The target was a DUF3024 domain-containing protein.

Target sequence: MAPWVYDPQSGGVKIPPRIFDEICKKAEIFASSRAWYPKTQLKLRFKSQFCYVDTFEEGDLRLMPLCRLRHFNQERWSFAVFTYGNERYEPCWFPDGKSEGTLEAALEVCEQFIV

Starting minibinder sequence: NRREEERRRIVEEIVEIADELLEIVEEEPIDSPEYKMARDFVDSAINFLLKERAESEENIDEDDIEVMRAFFQVRFRINRNEREQRKRREEEEQ

Predicted structure:
């Protein structure tokens, strides 16, 4: 028996539309405290259990993918970073080695890609 | 004991490899053979570590976390480099 116990690529719970605004507010609060804000802003899109986070800079014609968050509940998320070499979302662990953490902890890992 | 010392030595050697890869991707051009080798190595190492963790029922320990952090640090630097290159190319095409 070797089932994957902490697979950030599997599972998740559909994000109820009634909490989209709350998730967006958490992301905006996170962003508003960072050095790259407001030149770079986060744009969120929701699809089933996923929240896609892209970056947007004023004057740019296109959004740049940053990461994909997988929802379990408002306090438990896993994430994958968008890798430009492979052009796909690849799973990541949080710095403490766990596959799940807060939305803000995932964004803190991914912000290092905002140049 | 001796087994713990040997495991710790192995972990330190693995982390040193990751640190060397980090220096390569920080200093070499993206299109260089050194950079490509480092990127391929990191991709393979992370795939291996993720598969090993997915097949284990045991709690992750501090040695495992240290190894994972070291290789993810390199992947994150690679991603930052390549994201920045993609951004510059798009600006030049405008």
């Amino acid at each position: 028996m070797a089932p994957w116990v902490y697979d950030p690529q599997s599972g998740g719970v559909k994000i109820p539309p009634r909490i989209f605004d709350e998730i967006c507010k958490k992301a905006e609060i996170f962003a508003s405290s960072r050095a790259w804000y407001p030149k770079t802003q986060l744009k969120l899109r929701f699809k089933s259990q996923f929240c896609y986070v892209d970056t947007f800079e004023e004057g740019d014609l296109r959004l740049m993918p940053l990461c994909r968050l997988r929802h379990f509940n408002q306090e438990r998320w896993s994430f994958a970073v968008f890798t430009y070499g492979n052009e796909r979302y690849e799973p990541c662990w949080f710095p403490d080695g766990k596959s799940e953490g807060t939305l803000e902890a995932a964004l803190e890992v991914c912000e290092q890609f905002i140049v | 004991n001796r087994r713990e010392e040997e495991r710790r030595r192995i972990v330190e050697e693995i982390v040193e490899i990751a640190d060397e890869l980090l220096e390569i991707v920080e200093e070499e051009p993206i299109d260089s053979p050194e950079y490509k080798m480092a990127r391929d190595f990191v991709d393979s190492a992370i795939n291996f570590l993720l598969k090993e963790r997915a097949e284990s029922e045991e709690n992750i320990d501090e040695d495992d976390i240290e190894v994972m952090r070291a290789f993810f640090q390199v992947r994150f630097r690679i991603n930052r480099n390549e994201r920045e290159q993609r951004k510059r190319r798009e600006e030049e095409e405008q």

All structures and binding effects described here were computed, not measured.

Round 1 introduced E55D. Regarding the target, this variant was predicted to be about as good a binder as the starting design, which remained the template. Neither Glu55 nor the shorter Asp55, in binder helix 2, made lasting contact with the target.

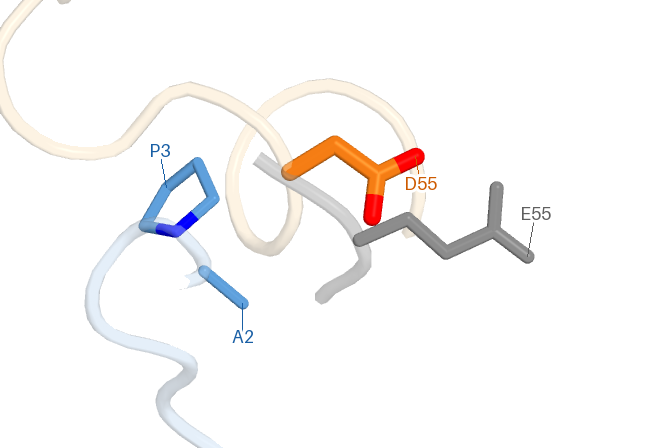
E55D near target Ala2 and Pro3, with the old side chain gray, the new one orange and target residues blue. Throughout, dashed lines are the polar contacts of just the one model drawn; the description keeps to bonds found in a majority of the models.

In round 2, K87N produced weaker predicted binding and was dropped. Lys87, in binder helix 3, had formed a salt bridge with target Glu57. Asn87 still rested against target Met64 but hydrogen-bonded to Arg62 instead, apparently too little compensation for the lost charge pair.

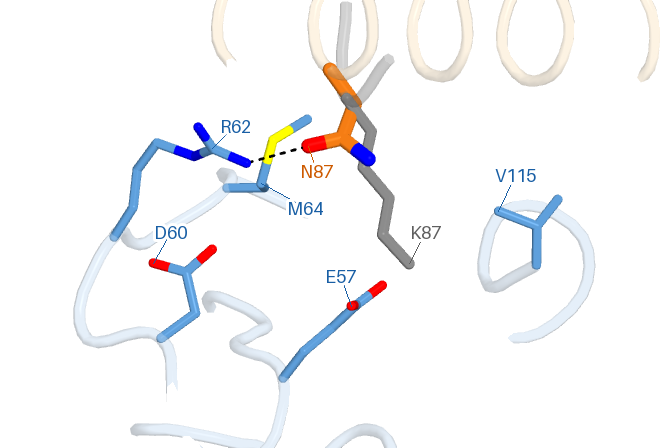
K87N with target Glu57, Arg62 and Met64.

Round 3 combined L50I+M68E+R86L+K87L. The modelled complex bound about as tightly as the template's, so the template stayed. In helix 2, Ile50 reached target Pro8 and Pro91 as well as Trp93, which position 68 in helix 3 also continued to touch. Leu86 added target Met64 to its Tyr84 contact, while Leu87 kept Met64 but lost the salt bridge. Extra nonpolar contact may have offset that loss.

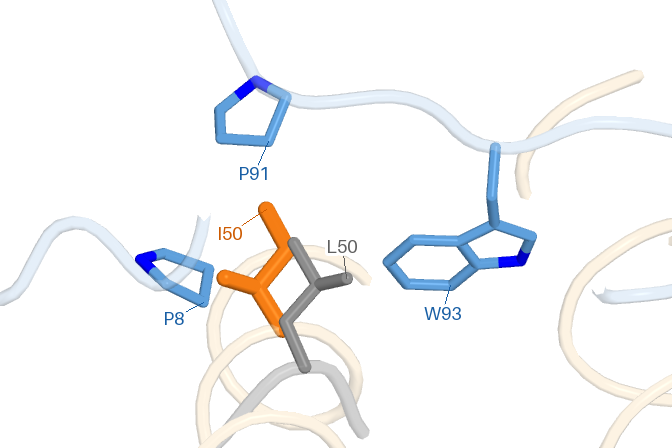
L50I with target Pro8, Pro91 and Trp93.

Round 4 tested L50Y+F72V+F76W+N79S. This variant was predicted to be a far worse binder than the template and was discarded. Tyr50 gained target Pro8 and Pro91, position 72 in helix 3 switched from target Cys92 to Trp93, and Trp76 kept the partners of Phe76. Ser79 lost the hydrogen bonds Asn79 had made to the target backbone at Phe82 and Tyr84. Serine's shorter reach was a plausible cause, though no mutation was isolated.

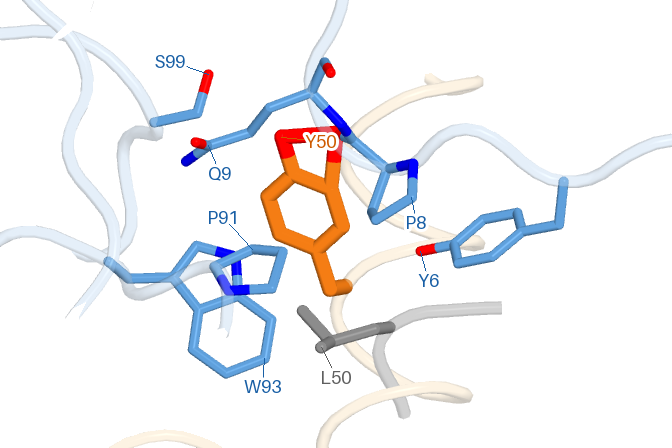
L50Y with target Tyr6, Pro8, Pro91 and Trp93.

In round 5, R39G+R75M+E82Q+R83Y produced much weaker predicted binding and was rejected. In the template, Arg39 and Glu82 met target Gly85, Arg75 paired with target Glu90, and Arg83 hydrogen-bonded to target Thr55 and the backbone of Met64 and Phe113. Disrupting this polar network probably hurt, but the variant could not be placed reliably, leaving its contacts unknown.

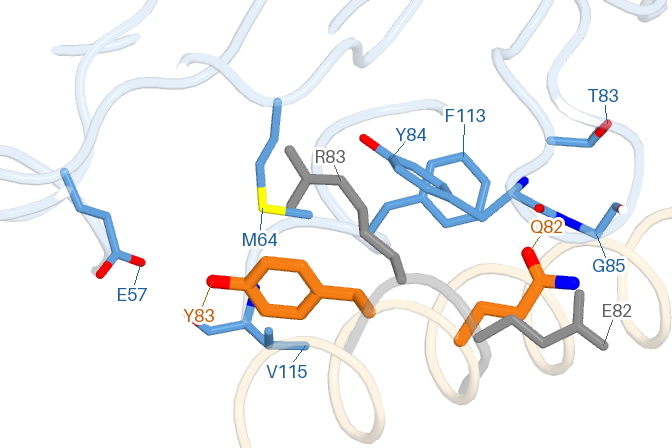
R83Y+E82Q laid onto the template's pose, with target Met64, Tyr84, Gly85 and Phe113.

Round 6 introduced E82D. The modelled complex bound more tightly, and this variant became the template. Asp82, in helix 3, kept the hydrogen bond to the backbone of target Gly85 and also lay against Tyr84. Binder Asn79 gained target Thr83, while binder Arg39 left Gly85. The shorter acid seemed to fit this target loop more closely.

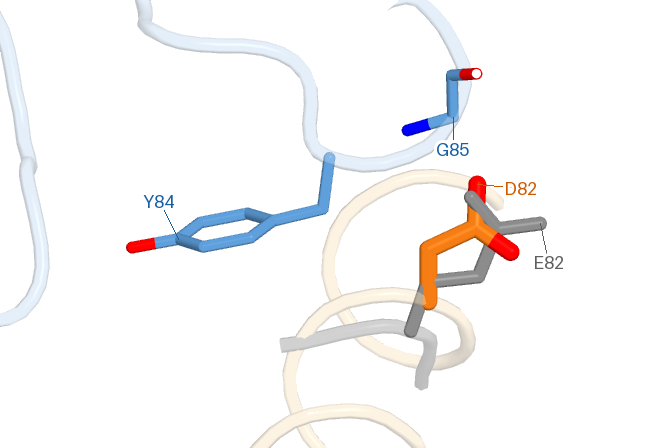
E82D with target Tyr84 and Gly85.

Round 7 tested D43E+L50K+K51L+F76D. The variant was predicted to be a worse binder than the template and was set aside. Lys50 traded target Pro8 and Trp93 for Tyr6, and neither Glu43 nor Leu51 held a contact. Asp76 hydrogen-bonded to target Gln112 but lacked the reach of Phe76 to Cys92 and Val109. Leaving Trp93, or putting a charge beside target Phe113, may have been costly.

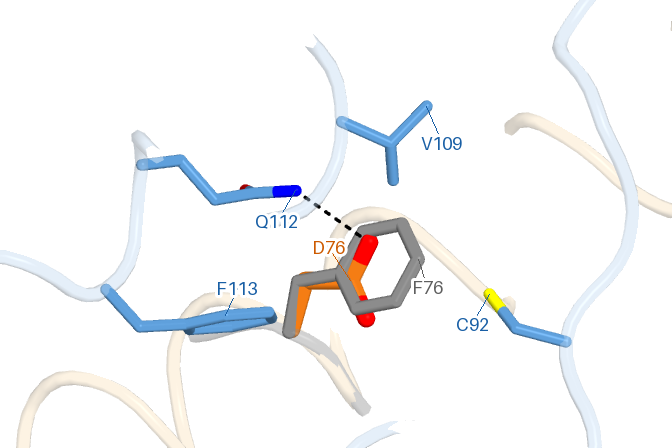
F76D with target Cys92, Val109, Gln112 and Phe113.

In round 8, F72V produced essentially unaltered predicted binding and was not kept. Val72 touched target Trp93 where Phe72 had touched Cys92. Binder Ile46 gained Trp93 as binder Arg53 left it, and binder Asn47 lost target Trp4. The aromatic ring at position 72 appeared dispensable.

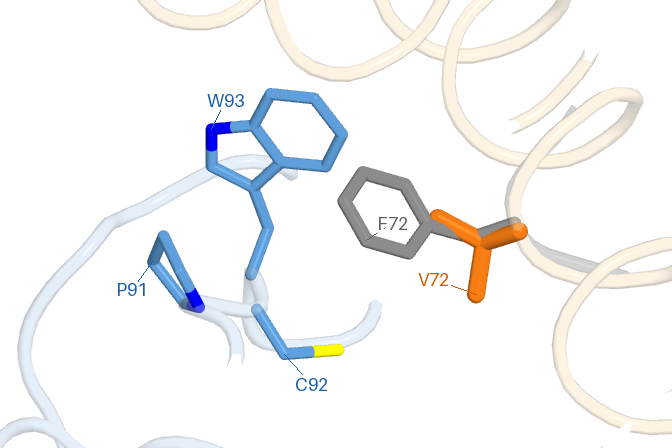
F72V with target Pro91, Cys92 and Trp93.

Round 9 introduced N47L. The modelled complex bound less tightly, so the template kept Asn47. This helix 2 residue had rested on target Trp4 and hydrogen-bonded to its backbone, whereas Leu47 only grazed Pro3. A polar side chain seemed better suited here, although the Trp4 contact had vanished without net cost in round 8, so its loss was an incomplete explanation.

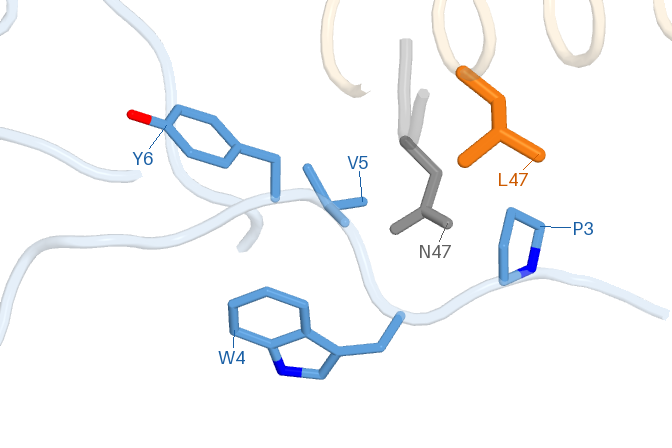
N47L with target Pro3, Trp4, Val5 and Tyr6.

Round 10 combined D43W+I60L+N79E+R80G. This variant was predicted to be a far worse binder than the template and was discarded. No dependable bound arrangement emerged. In the template, Asp43 brushed target Asn86, Ile60 touched target Trp93 and Gly97, Asn79 bonded to the target backbone, and Arg80 lay against target Val115. Glutamate lacks asparagine's hydrogen-bond donor and glycine tends to loosen helices, so either could have contributed.

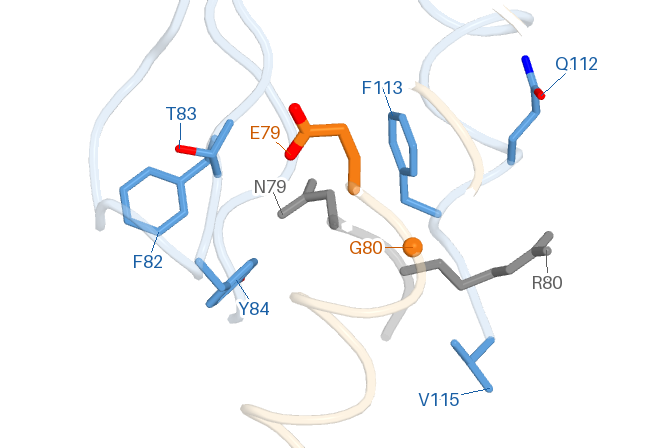
N79E+R80G with target Phe82, Tyr84, Phe113 and Val115.

In round 11, I60M produced tighter predicted binding and joined E82D in the template. Met60, in the loop between helices 2 and 3, touched target Trp93 and Gly97 just as Ile60 had, while binder Leu50 gained target Pro91. The flexible, unbranched methionine may have settled better around the tryptophan, but the contacts alone revealed little.

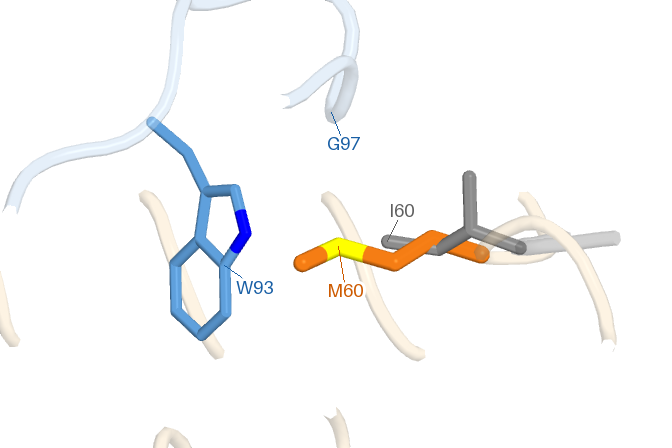
I60M with target Trp93 and Gly97.

Round 12 tested R53S+A54E+E90V+E91Q. The modelled complex bound less tightly, and the template stood. Ser53 retained target Trp93 and Gln91 remained marginal. Ala54 had nestled against target Tyr6 and Pro8, but the larger, charged Glu54 only skimmed that segment. Binder Val90 could not keep the glutamate's salt bridge to target Arg62. Either loss might have mattered.

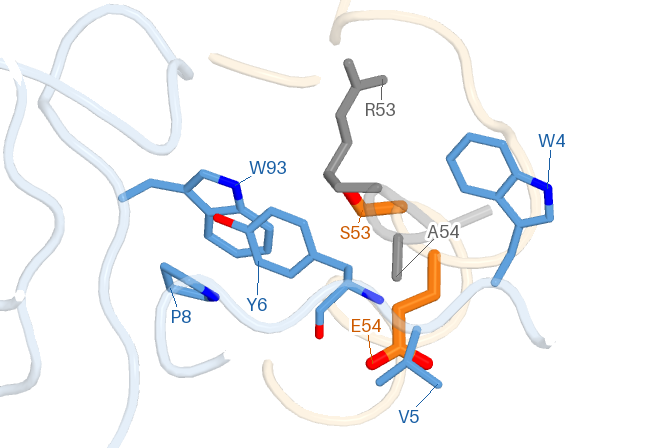
A54E+R53S with target Val5, Tyr6, Pro8 and Trp93.

Round 13 combined L50H+F76L+R80E+K87E. The variant was predicted to be a far worse binder than the template and was dropped. His50 bonded to the backbone of target Pro91 but left Tyr6 and Pro8. Leu76 lost target Cys92 and Val109, while Glu80 stayed on target Val115. Glu87 forfeited the salt bridge and may have been repelled by target Glu57 and Asp60. Binder Arg69 also lost its bond to the backbone of target Pro95.

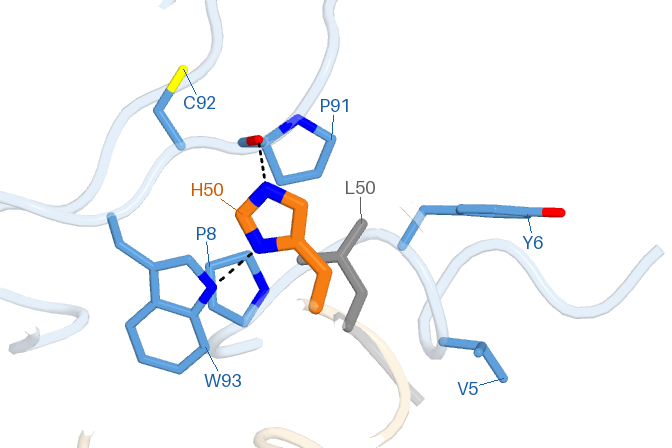
L50H with target Tyr6, Pro8, Pro91, Cys92 and Trp93.

In round 14, L49M+L50R+F72I+F76A produced tighter predicted binding, and all four mutations entered the template. Met49 pressed against target Trp93, which Leu49 had only brushed. Arg50 kept Trp93 and hydrogen-bonded to the backbone of target Pro91, although helix 2 released target Tyr6. Ile72 moved from target Cys92 and Trp93 to Phe113. Ala76 retained only target Gln112 and Phe113, both now also engaged by binder Arg80. Smaller side chains may have let helix 3 reseat around Phe113, but the gain belonged to the set.

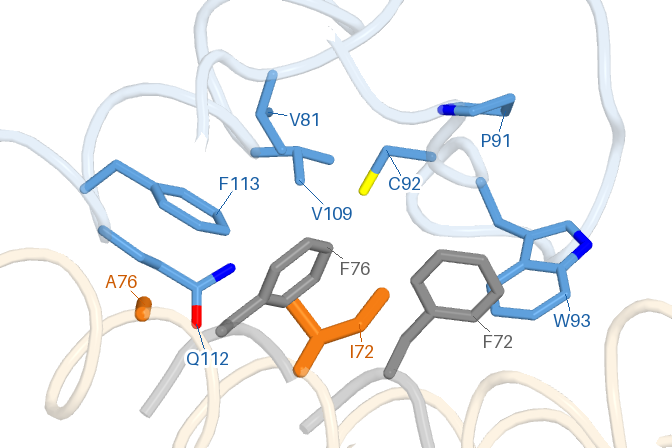
F76A+F72I with target Cys92, Trp93, Val109, Gln112 and Phe113.

Round 15 introduced I46L. The modelled complex bound about as tightly as the template's, and Ile46 was retained. Leu46, in helix 2, drew back from target Trp93, and binder Arg75 lost its salt bridge to target Glu90. New contacts, including a restored bond from binder Asp82 to the backbone of target Gly85, may have compensated.

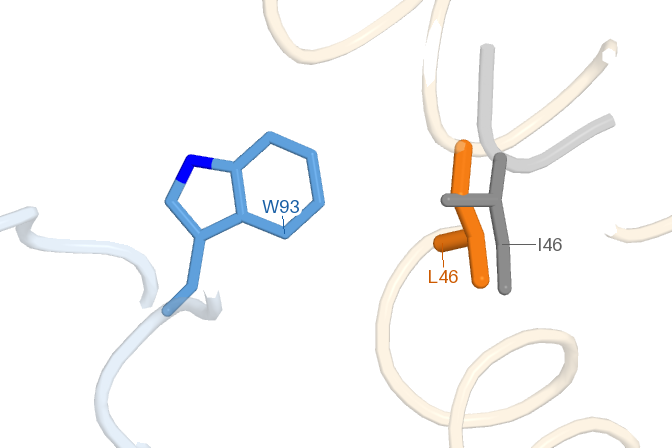
I46L with target Trp93.

Round 16 tested E91R. This variant was predicted to be about as good a binder as the template, which stayed. Near the end of helix 3, Glu91 had grazed target Arg62, and Arg91 merely grazed Leu61. The position was probably too peripheral for charge reversal to matter.

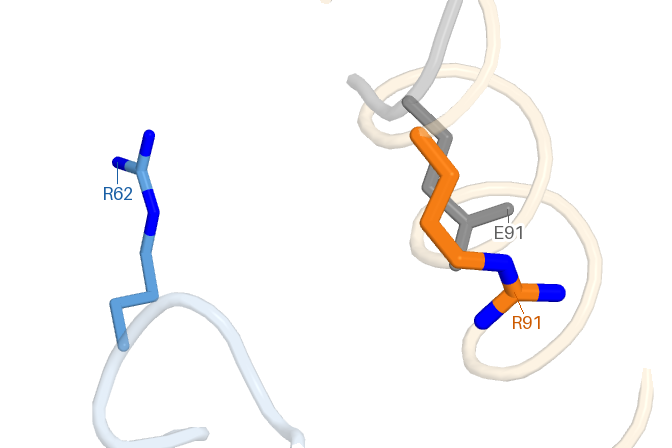
E91R with target Arg62.

The best design came from round 14 and carried L49M+L50R+I60M+F72I+F76A+E82D. It had a confidently modelled interface and was predicted to bind far better than the start.

Final sequence: NRREEERRRIVEEIVEIADELLEIVEEEPIDSPEYKMARDFVDSAINFMRKERAESEENMDEDDIEVMRAFIQVRARINRNDREQRKRREEEEQ

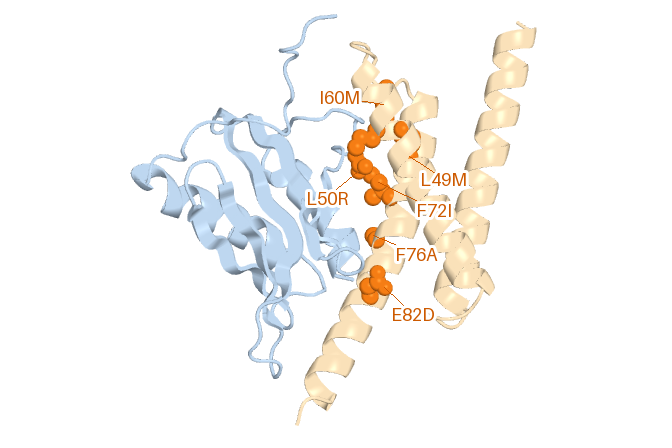
The final complex, with the target pale blue, the binder pale orange and side chains that differ from the start as orange spheres.

Overall, the predictions favored surrounding target Trp93 with nonpolar or long side chains: binder Ile46, Met49, Arg50, Arg53, Met60 and Met68. Against target Phe113, they favored Ile72 and a small Ala76, at least alongside Met49 and Arg50, and beside target Tyr84, the short Asp82. Binder Arg50, Arg69, Asn79, Arg80 and Arg83 supplied hydrogen bonds to the target backbone. Complementary charges completed the interface, with binder Arg75 facing target Glu90, binder Lys87 facing target Glu57 and Asp60, and binder Glu90 facing target Arg62.

The predictions disfavored N47L and K87N individually. Evidence from combinations also argued against replacing binder Asn79 or the Arg75 and Arg83 pair, and against acids at binder positions 54, 76 and 87, while the single mutations at 55 and 91 made little difference.